The target is human alpha-hemoglobin-stabilizing protein.

Target sequence: MALLKANKDLISAGLKEFSVLLNQQVFNDPLVSEEDMVTVVEDWMNFYINYYRQQVTGEPQERDKALQELRQELNTLANPFLAKYRDFLKSHELPSHPPPSS

Starting binder sequence: SEAEELRRLLERLAEQKEQRLDVAKAIPSPDERIREAVRQALDALERRYAERPPSTPEEIRRAQDEQAAVAGQVFFLGNLEQVIEERRAERRR

The predicted pose of the binder on its target:
């Protein structure tokens, strides 16, 4: 069964909504580095992997393949978002040095 | 849009405490604030489902998928807020 097929549109819509919400919160206080954002996105992907690992049935070989396909689909959805965030950081010239607390 | 409607639903219905679905168990976060935010969002969805309960296997699966998507969005935002709070604290030191 193509367990992941029905969820692709919902996950894609969720990433688009997150881009809107991030524009409101992250762009008002751009302290989140690219590395921080990658970590948050990886944790988000791991949430879905862990959820569907509990739901996937069938033979071990087919289960492993389905989870691998899910991770690839999640990366395909996440990579454009991360690229847009990287471009945002470049366009706002965030400091690469420690904050100006001094 | 579908994403905007979901966001508005999260904002308007995040008040009710009710029984939690198994989706919250899939969240790999030790932070109680994030778990509570997910619980509140899922409660809001459950109230919506109570008005028109899913009855077919397809409807039930679609509701579970929606719950997973909402939980993942709340989880993502909670983790991001935590990063922002940590970076602000570092700036003040």
């Amino acid at each position: 069964m193509a367990l992941l097929k029905a969820n692709k549109d919902l996950i894609s819509a969720g990433l688009k909504e997150f881009s809107v919400l991030l524009n409101q919160q992250v762009f008002n206080d751009p302290l989140v580095s690219e590395e921080d954002m990658v970590t948050v996105v990886e944790d988000w992907m791991n949430f879905y992997i862990n959820y569907y690992r509990q739901q996937v049935t069938g033979e071990p070989q087919e289960r492993d393949k389905a989870l691998q396909e899910l991770r690839q689909e999640l990366n395909t959805l996440a990579n454009p978002f991360l690229a847009k965030y990287r471009d945002f950081l470049k366009s706002h010239e965030l400091p690469s040095h420690p904050p100006p607390s001094s | 849009s579908e994403a905007e409607e979901l966001r508005r639903l999260l904002e308007r219905l995040a008040e009710q405490k009710e029984q939690r679905l198994d989706v919250a168990k899939a969240i790999p976060s030790p932070d109680e604030r994030i778990r509570e935010a997910v619980r509140q969002a899922l409660d809001a969805l459950e109230r919506r489902y109570a008005e028109r309960p899913p009855s077919t296997p397809e409807e039930i699966r679609r509701a579970q998928d929606e719950q997973a998507a909402v939980a993942g969005q709340v989880f993502f935002l909670g983790n991001l807020e935590q990063v922002i709070e940590e970076r602000r604290a570092e700036r003040r030191r």

All structures and binding effects here come from computation, not measurement.

If the starting binder acquires alanine in place of Val23, lysine in place of Arg87 and glutamate in place of Arg91, which way does binding move?

Prediction: Probably nowhere, so the start remains the current lead. Ala23 loses valine's contact with target Phe47 and Tyr51, while Lys87 preserves the salt bridge to target Asp36. Position 91 leaves target Leu31 and brings a negative charge near target Asp29, with no evident net cost.

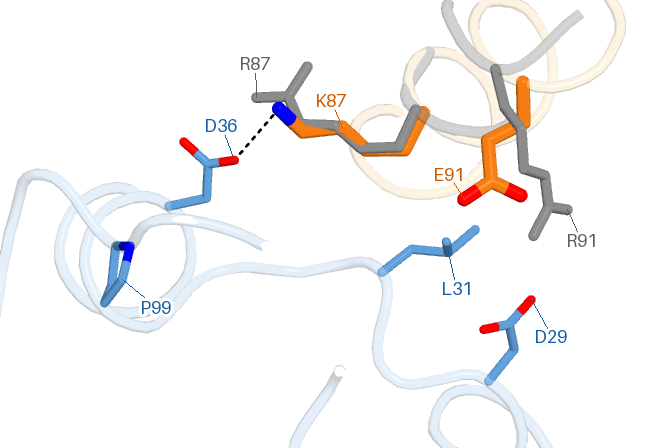
Lysine replaces Arg87 and glutamate replaces Arg91 (old side chains gray, new orange), with target Asp29, Leu31 and Asp36 in blue. Each close-up shows one of several predicted models, with close polar atoms joined by dashes; the text counts only contacts that most of the models share.

Valine in place of the binder's Phe76: keep or toss?

Prediction: Toss; binding worsens. Phenylalanine nestles among target Phe18, Leu22, Val40, Val41, Trp44 and Phe81, whereas valine reaches only Phe18, Val40 and Trp44. Both side chains are hydrophobic, so the likely problem is size: valine leaves the pocket partly empty.

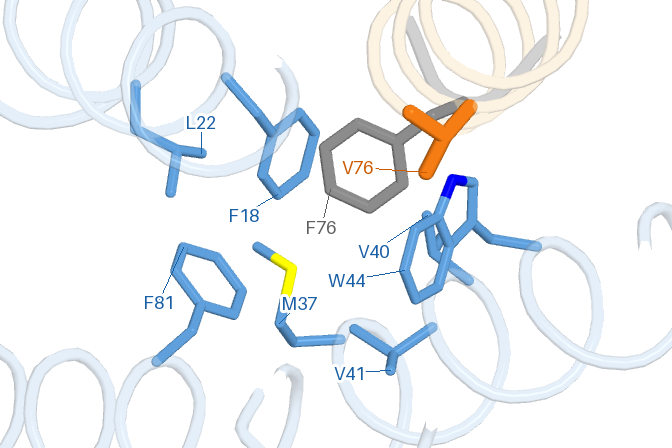
Valine replaces Phe76, shown with target Phe18, Val40, Trp44 and Phe81.

What consequence do glutamine in place of Ile27, leucine in place of Ala68 and arginine in place of Leu77 have for the binder?

Prediction: Binding becomes slightly stronger, and this variant becomes the current lead. Leu68 extends alanine's contact with target Tyr51 to Tyr48 and Tyr52. Gln27 only grazes target Phe47, where isoleucine rested, and Arg77 keeps target Leu21 but loses Phe18. Fuller packing among the tyrosines may outweigh these losses, though no mutation is tested alone.

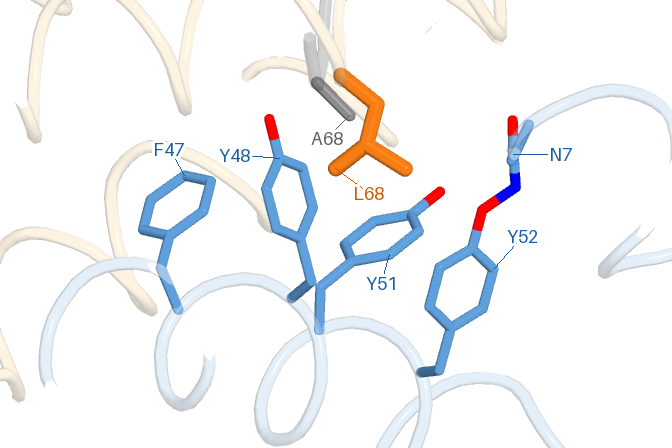
Leucine replaces Ala68 beside target Tyr48, Tyr51 and Tyr52.

With leucine in place of Arg20, is the current lead expected to keep, gain or lose binding?

Prediction: It is likely to gain, and the mutation is carried forward. Arginine lies against target Tyr51 and hydrogen-bonds to it. Leucine gives up that bond but touches both Tyr51 and target Phe47, suggesting that a nonpolar side chain suits these aromatic rings in this setting.

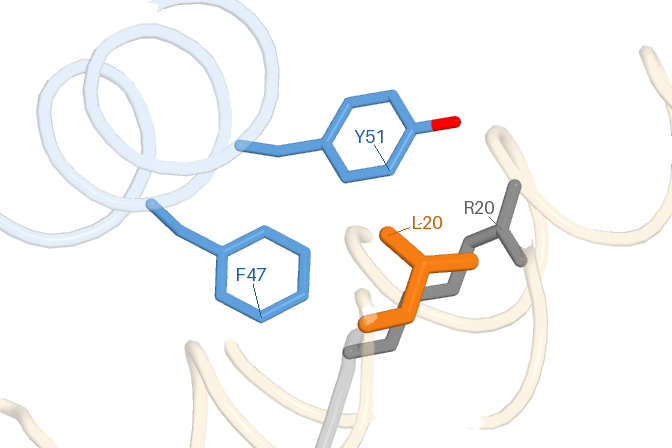
Leucine replaces Arg20 next to target Phe47 and Tyr51.

Plainly, do arginines in place of Asp65, Gln73 and Asn79 help or harm the binder?

Prediction: Neither, really, and the current lead stands. Arg65, Arg73 and Arg79 form salt bridges with target Asp9, Glu17 and Asp43, respectively. Meanwhile, position 65 leaves target Asn7, and position 73 leaves target Gly14 and Phe18. Pairing charges means partly stripping them of water, which may help explain the flat result.

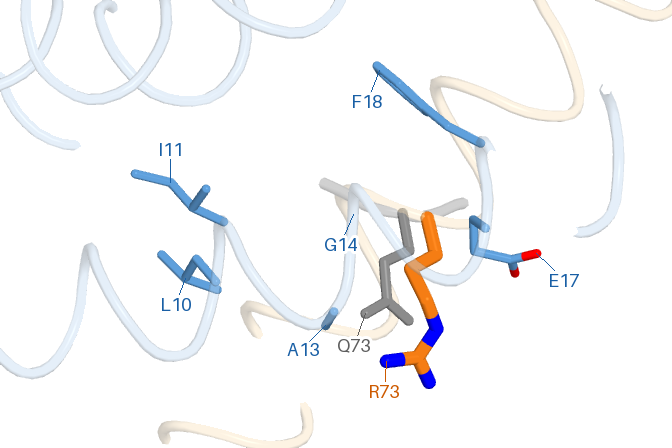
Arginine replaces Gln73 near target Ala13, Gly14, Glu17 and Phe18.

Does alanine in place of Val83 strengthen the binder's hold on the target?

Prediction: No, binding stays roughly where it was, and Val83 is retained. Valine sits against target Val32 and Asp36, while alanine merely brushes Val32. That packing appears to contribute little.

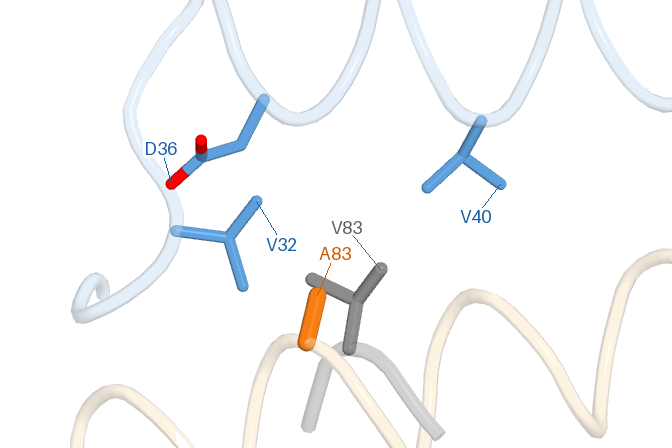
Alanine replaces Val83 opposite target Val32, Asp36 and Val40.

Suppose the current lead acquires glutamate in place of Asp22, alanine in place of Val23 and arginine in place of Asp65: where does binding go?

Prediction: It most likely stays flat, so none is adopted. Glu22 reaches target Gln54, where aspartate had no stable partner, and position 65 trades target Asn7 for Leu10. Ala23 touches target Phe47, Asn50 and Tyr51, just as valine does in the current lead.

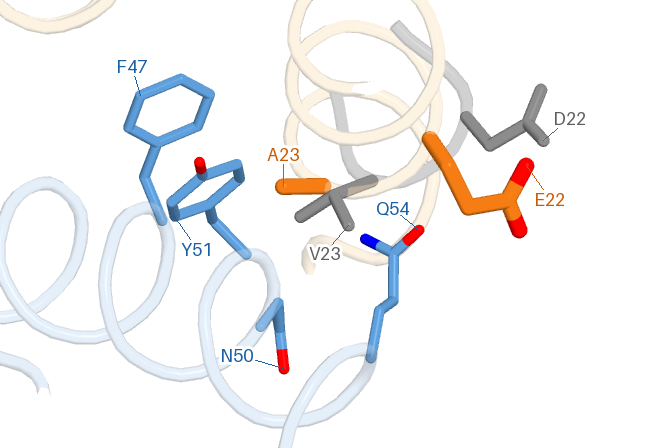
Alanine replaces Val23 and glutamate replaces Asp22 near target Phe47, Asn50, Tyr51 and Gln54.

Arginine in place of the binder's Gln16, isoleucine in place of Gln19 and lysine in place of Arg87: keep or toss?

Prediction: Toss; binding weakens. Arg16 still hydrogen-bonds to target Tyr51 but no longer rests against it, and Ile19 cannot make glutamine's hydrogen bond to target Gln55. Lys87 again holds the bridge to target Asp36, so losing the glutamines is the likelier cause, though unproven.

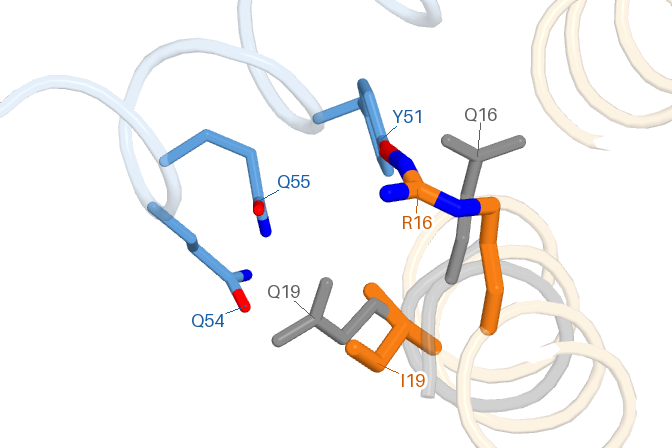
Isoleucine replaces Gln19 and arginine replaces Gln16 by target Tyr51, Gln54 and Gln55.

What follows for the binder from phenylalanine in place of Gln27, glutamine in place of Asp65 and tyrosine in place of Ile84?

Prediction: Binding is essentially unchanged, and the current lead stays. Phe27 turns glancing contacts with target Asp43 and Asn46 into packing. Gln65 leaves target Asn7 to hydrogen-bond with Asp9. Tyr84 bonds to target Gln25 and covers Leu31 and Val32, which isoleucine only skims. The contacts do not explain the lack of gain.

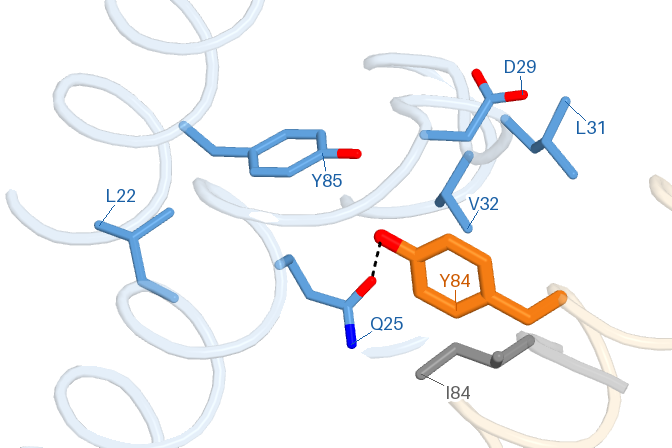
Tyrosine replaces Ile84 alongside target Gln25, Leu31 and Val32.

Should a binder with arginine in place of Leu6 and leucines in place of Ala24 and Phe75 keep, gain or lose binding?

Prediction: It is likely to keep it, without displacing the current lead. Position 6 makes no lasting target contact either way. Leu75 retains target Phe47 but loses Asp43 and Trp44, while Leu24 meets Phe47 more fully than alanine, perhaps compensating.

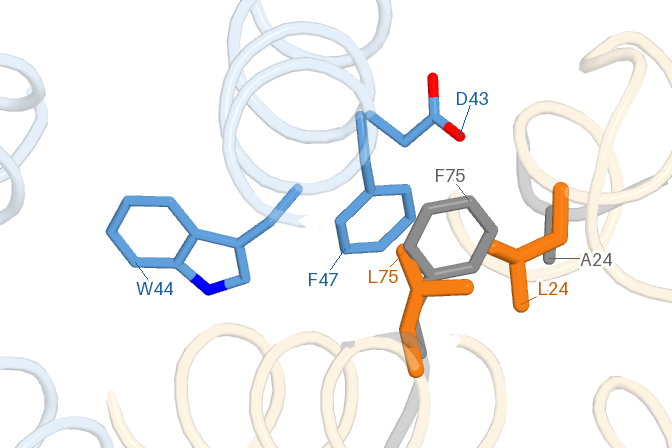
Leucines replace Phe75 and Ala24, shown with target Asp43, Trp44 and Phe47.

Is the binder helped or harmed by tryptophan in place of Ala69, arginine in place of Leu80 and tyrosine in place of Arg88?

Prediction: Neither, so these mutations are left behind. Trp69 spreads beyond target Leu10 to Ala13 and Gly14, and Tyr88 keeps target Leu31 while hydrogen-bonding to Asp29. Arg80 exchanges hydrophobic contact with target Leu22 and Val32 for contact with Phe27, including a hydrogen bond to its backbone. Gains and losses may cancel.

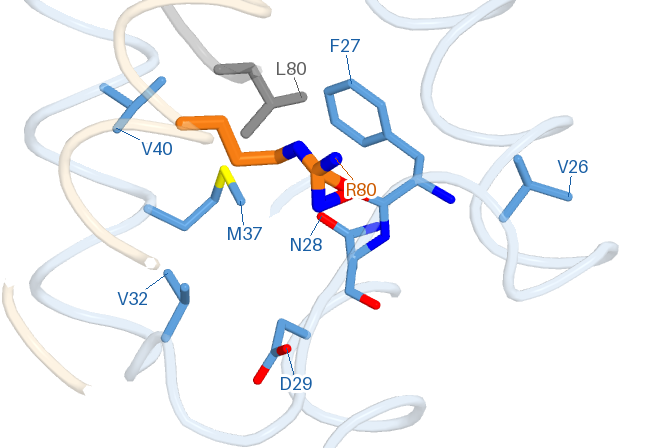
Arginine replaces Leu80 among target Phe27, Val32 and Met37.

Do alanine in place of Val23 and arginines in place of Gln73 and Asn79 tighten the binder's grip?

Prediction: Yes, slightly, and this becomes the current lead. Arg73 forms a salt bridge with target Glu17 instead of lying on Gly14 and Phe18, and Arg79 pairs with target Asp43, which asparagine hardly reached. Ala23 keeps valine's partners, while binder Gln19 gains target Gln54 and binder Ala24 gains target Phe47, perhaps because the smaller residue lets their helix settle. Each mutation also appears in earlier neutral trials, so the benefit seems to depend on the combination.

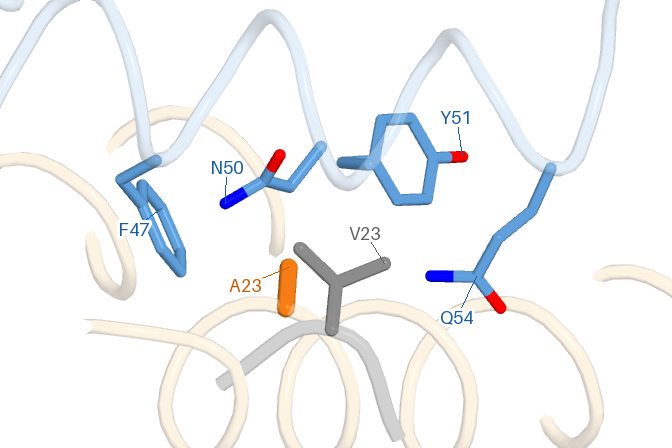
Alanine replaces Val23 facing target Phe47, Asn50, Tyr51 and Gln54.

If the current lead takes arginine in place of Leu20, glutamate in place of Ala26 and glutamine in place of Arg73, which way does binding shift?

Prediction: Probably neither way, and the current lead holds. Arg20 loses leucine's aromatic partners, Glu26 loses a faint touch on target Asn50, and Gln73 replaces the salt bridge to target Glu17 with a hydrogen bond. Binder Glu5 and Leu6 now meet target Tyr51, hinting at a repositioned first helix that may offset the loss of Leu20.

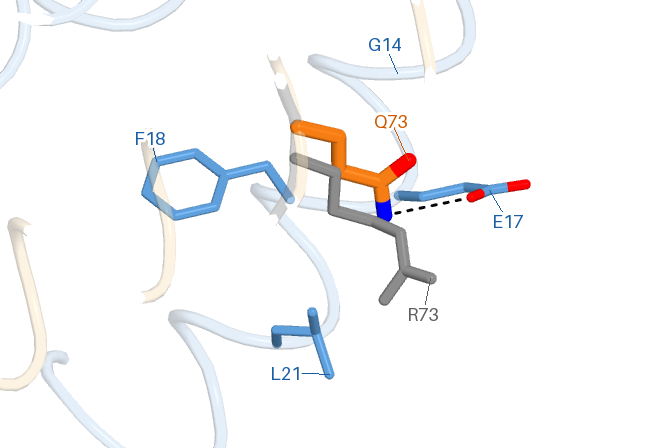
Glutamine replaces Arg73 near target Gly14, Glu17 and Phe18.

Tyrosine in place of the binder's Phe75: keep or toss?

Prediction: Either; binding is about the same, and Phe75 stays. The ring still lies against target Asp43 and Phe47, though no longer Trp44. As with leucine here, the Trp44 contact looks dispensable.

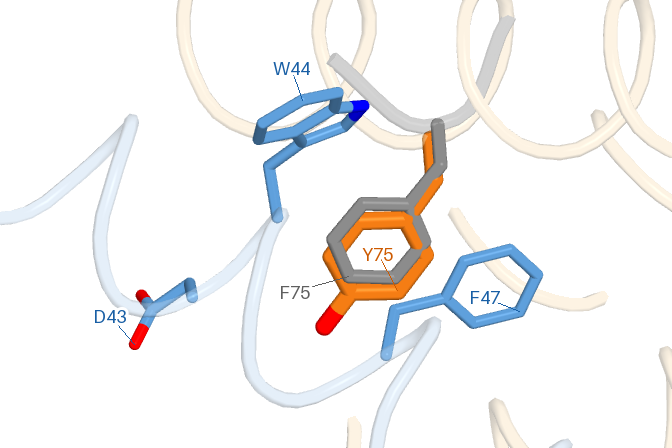
Tyrosine replaces Phe75 beside target Asp43, Trp44 and Phe47.

What effect do asparagines in place of Arg77 and Arg79 and methionine in place of Arg87 have on the binder?

Prediction: Binding becomes far weaker, and the variant is dropped. In the current lead, Arg77 touches target Leu21, while Arg79 and Arg87 pair with target Asp43 and Asp36. Neutral replacements cannot form salt bridges, a plausible cause, but the complex is modelled too uncertainly to describe new contacts or blame one mutation.

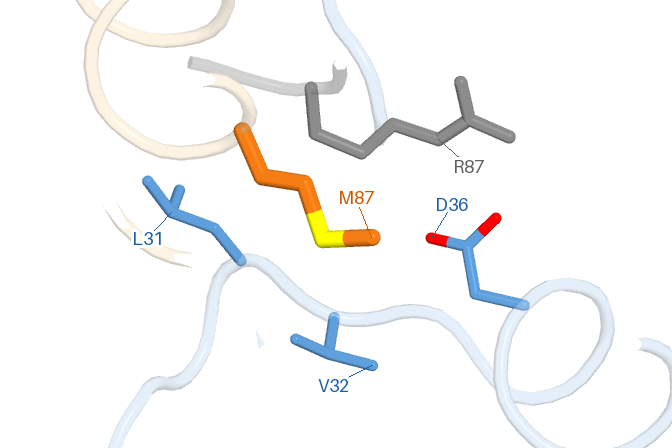
Methionine replaces Arg87, shown with target Leu31, Val32 and Asp36.

The best design overall differs from the start by carrying Leu20, Ala23, Gln27, Leu68, Arg73, Arg77 and Arg79. It is predicted to bind far better than the start, with a confidently modelled interface.

Final binder sequence: SEAEELRRLLERLAEQKEQLLDAAKAQPSPDERIREAVRQALDALERRYAERPPSTPEEIRRAQDEQLAVAGRVFFRGRLEQVIEERRAERRR

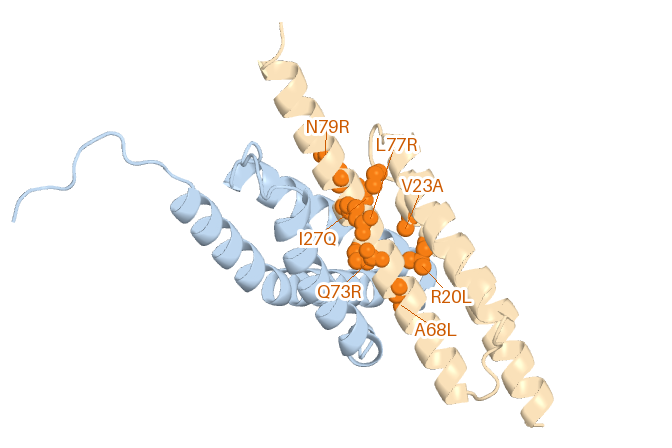
The final complex shows the target in pale blue and the binder in pale orange, with side chains that differ from the start as orange spheres.

The predictions favor a large hydrophobic side chain at binder position 76, where phenylalanine fills the pocket around target Phe18, Trp44 and Phe81. They also favor nonpolar cover for target Phe47 and Tyr51, supplied by binder Leu20, Leu68 and Phe75, although position 75 accepts tyrosine and the benefit of Leu20 depends on context. Nearby, binder Gln16 and Gln19 offer hydrogen bonds to target Tyr51 and Gln55, and alanine suffices at position 23.

Around this core, the predictions favor positive side chains at binder positions 73, 79 and 87, facing target Glu17, Asp43 and Asp36. They argue against shrinking Phe76 to valine, and against the combinations that remove Gln16 and Gln19 or neutralize Arg77, Arg79 and Arg87 together. Variants with new contacts at binder positions 65, 69, 84 and 88 bring no predicted gain, so touching more of this target is not enough by itself.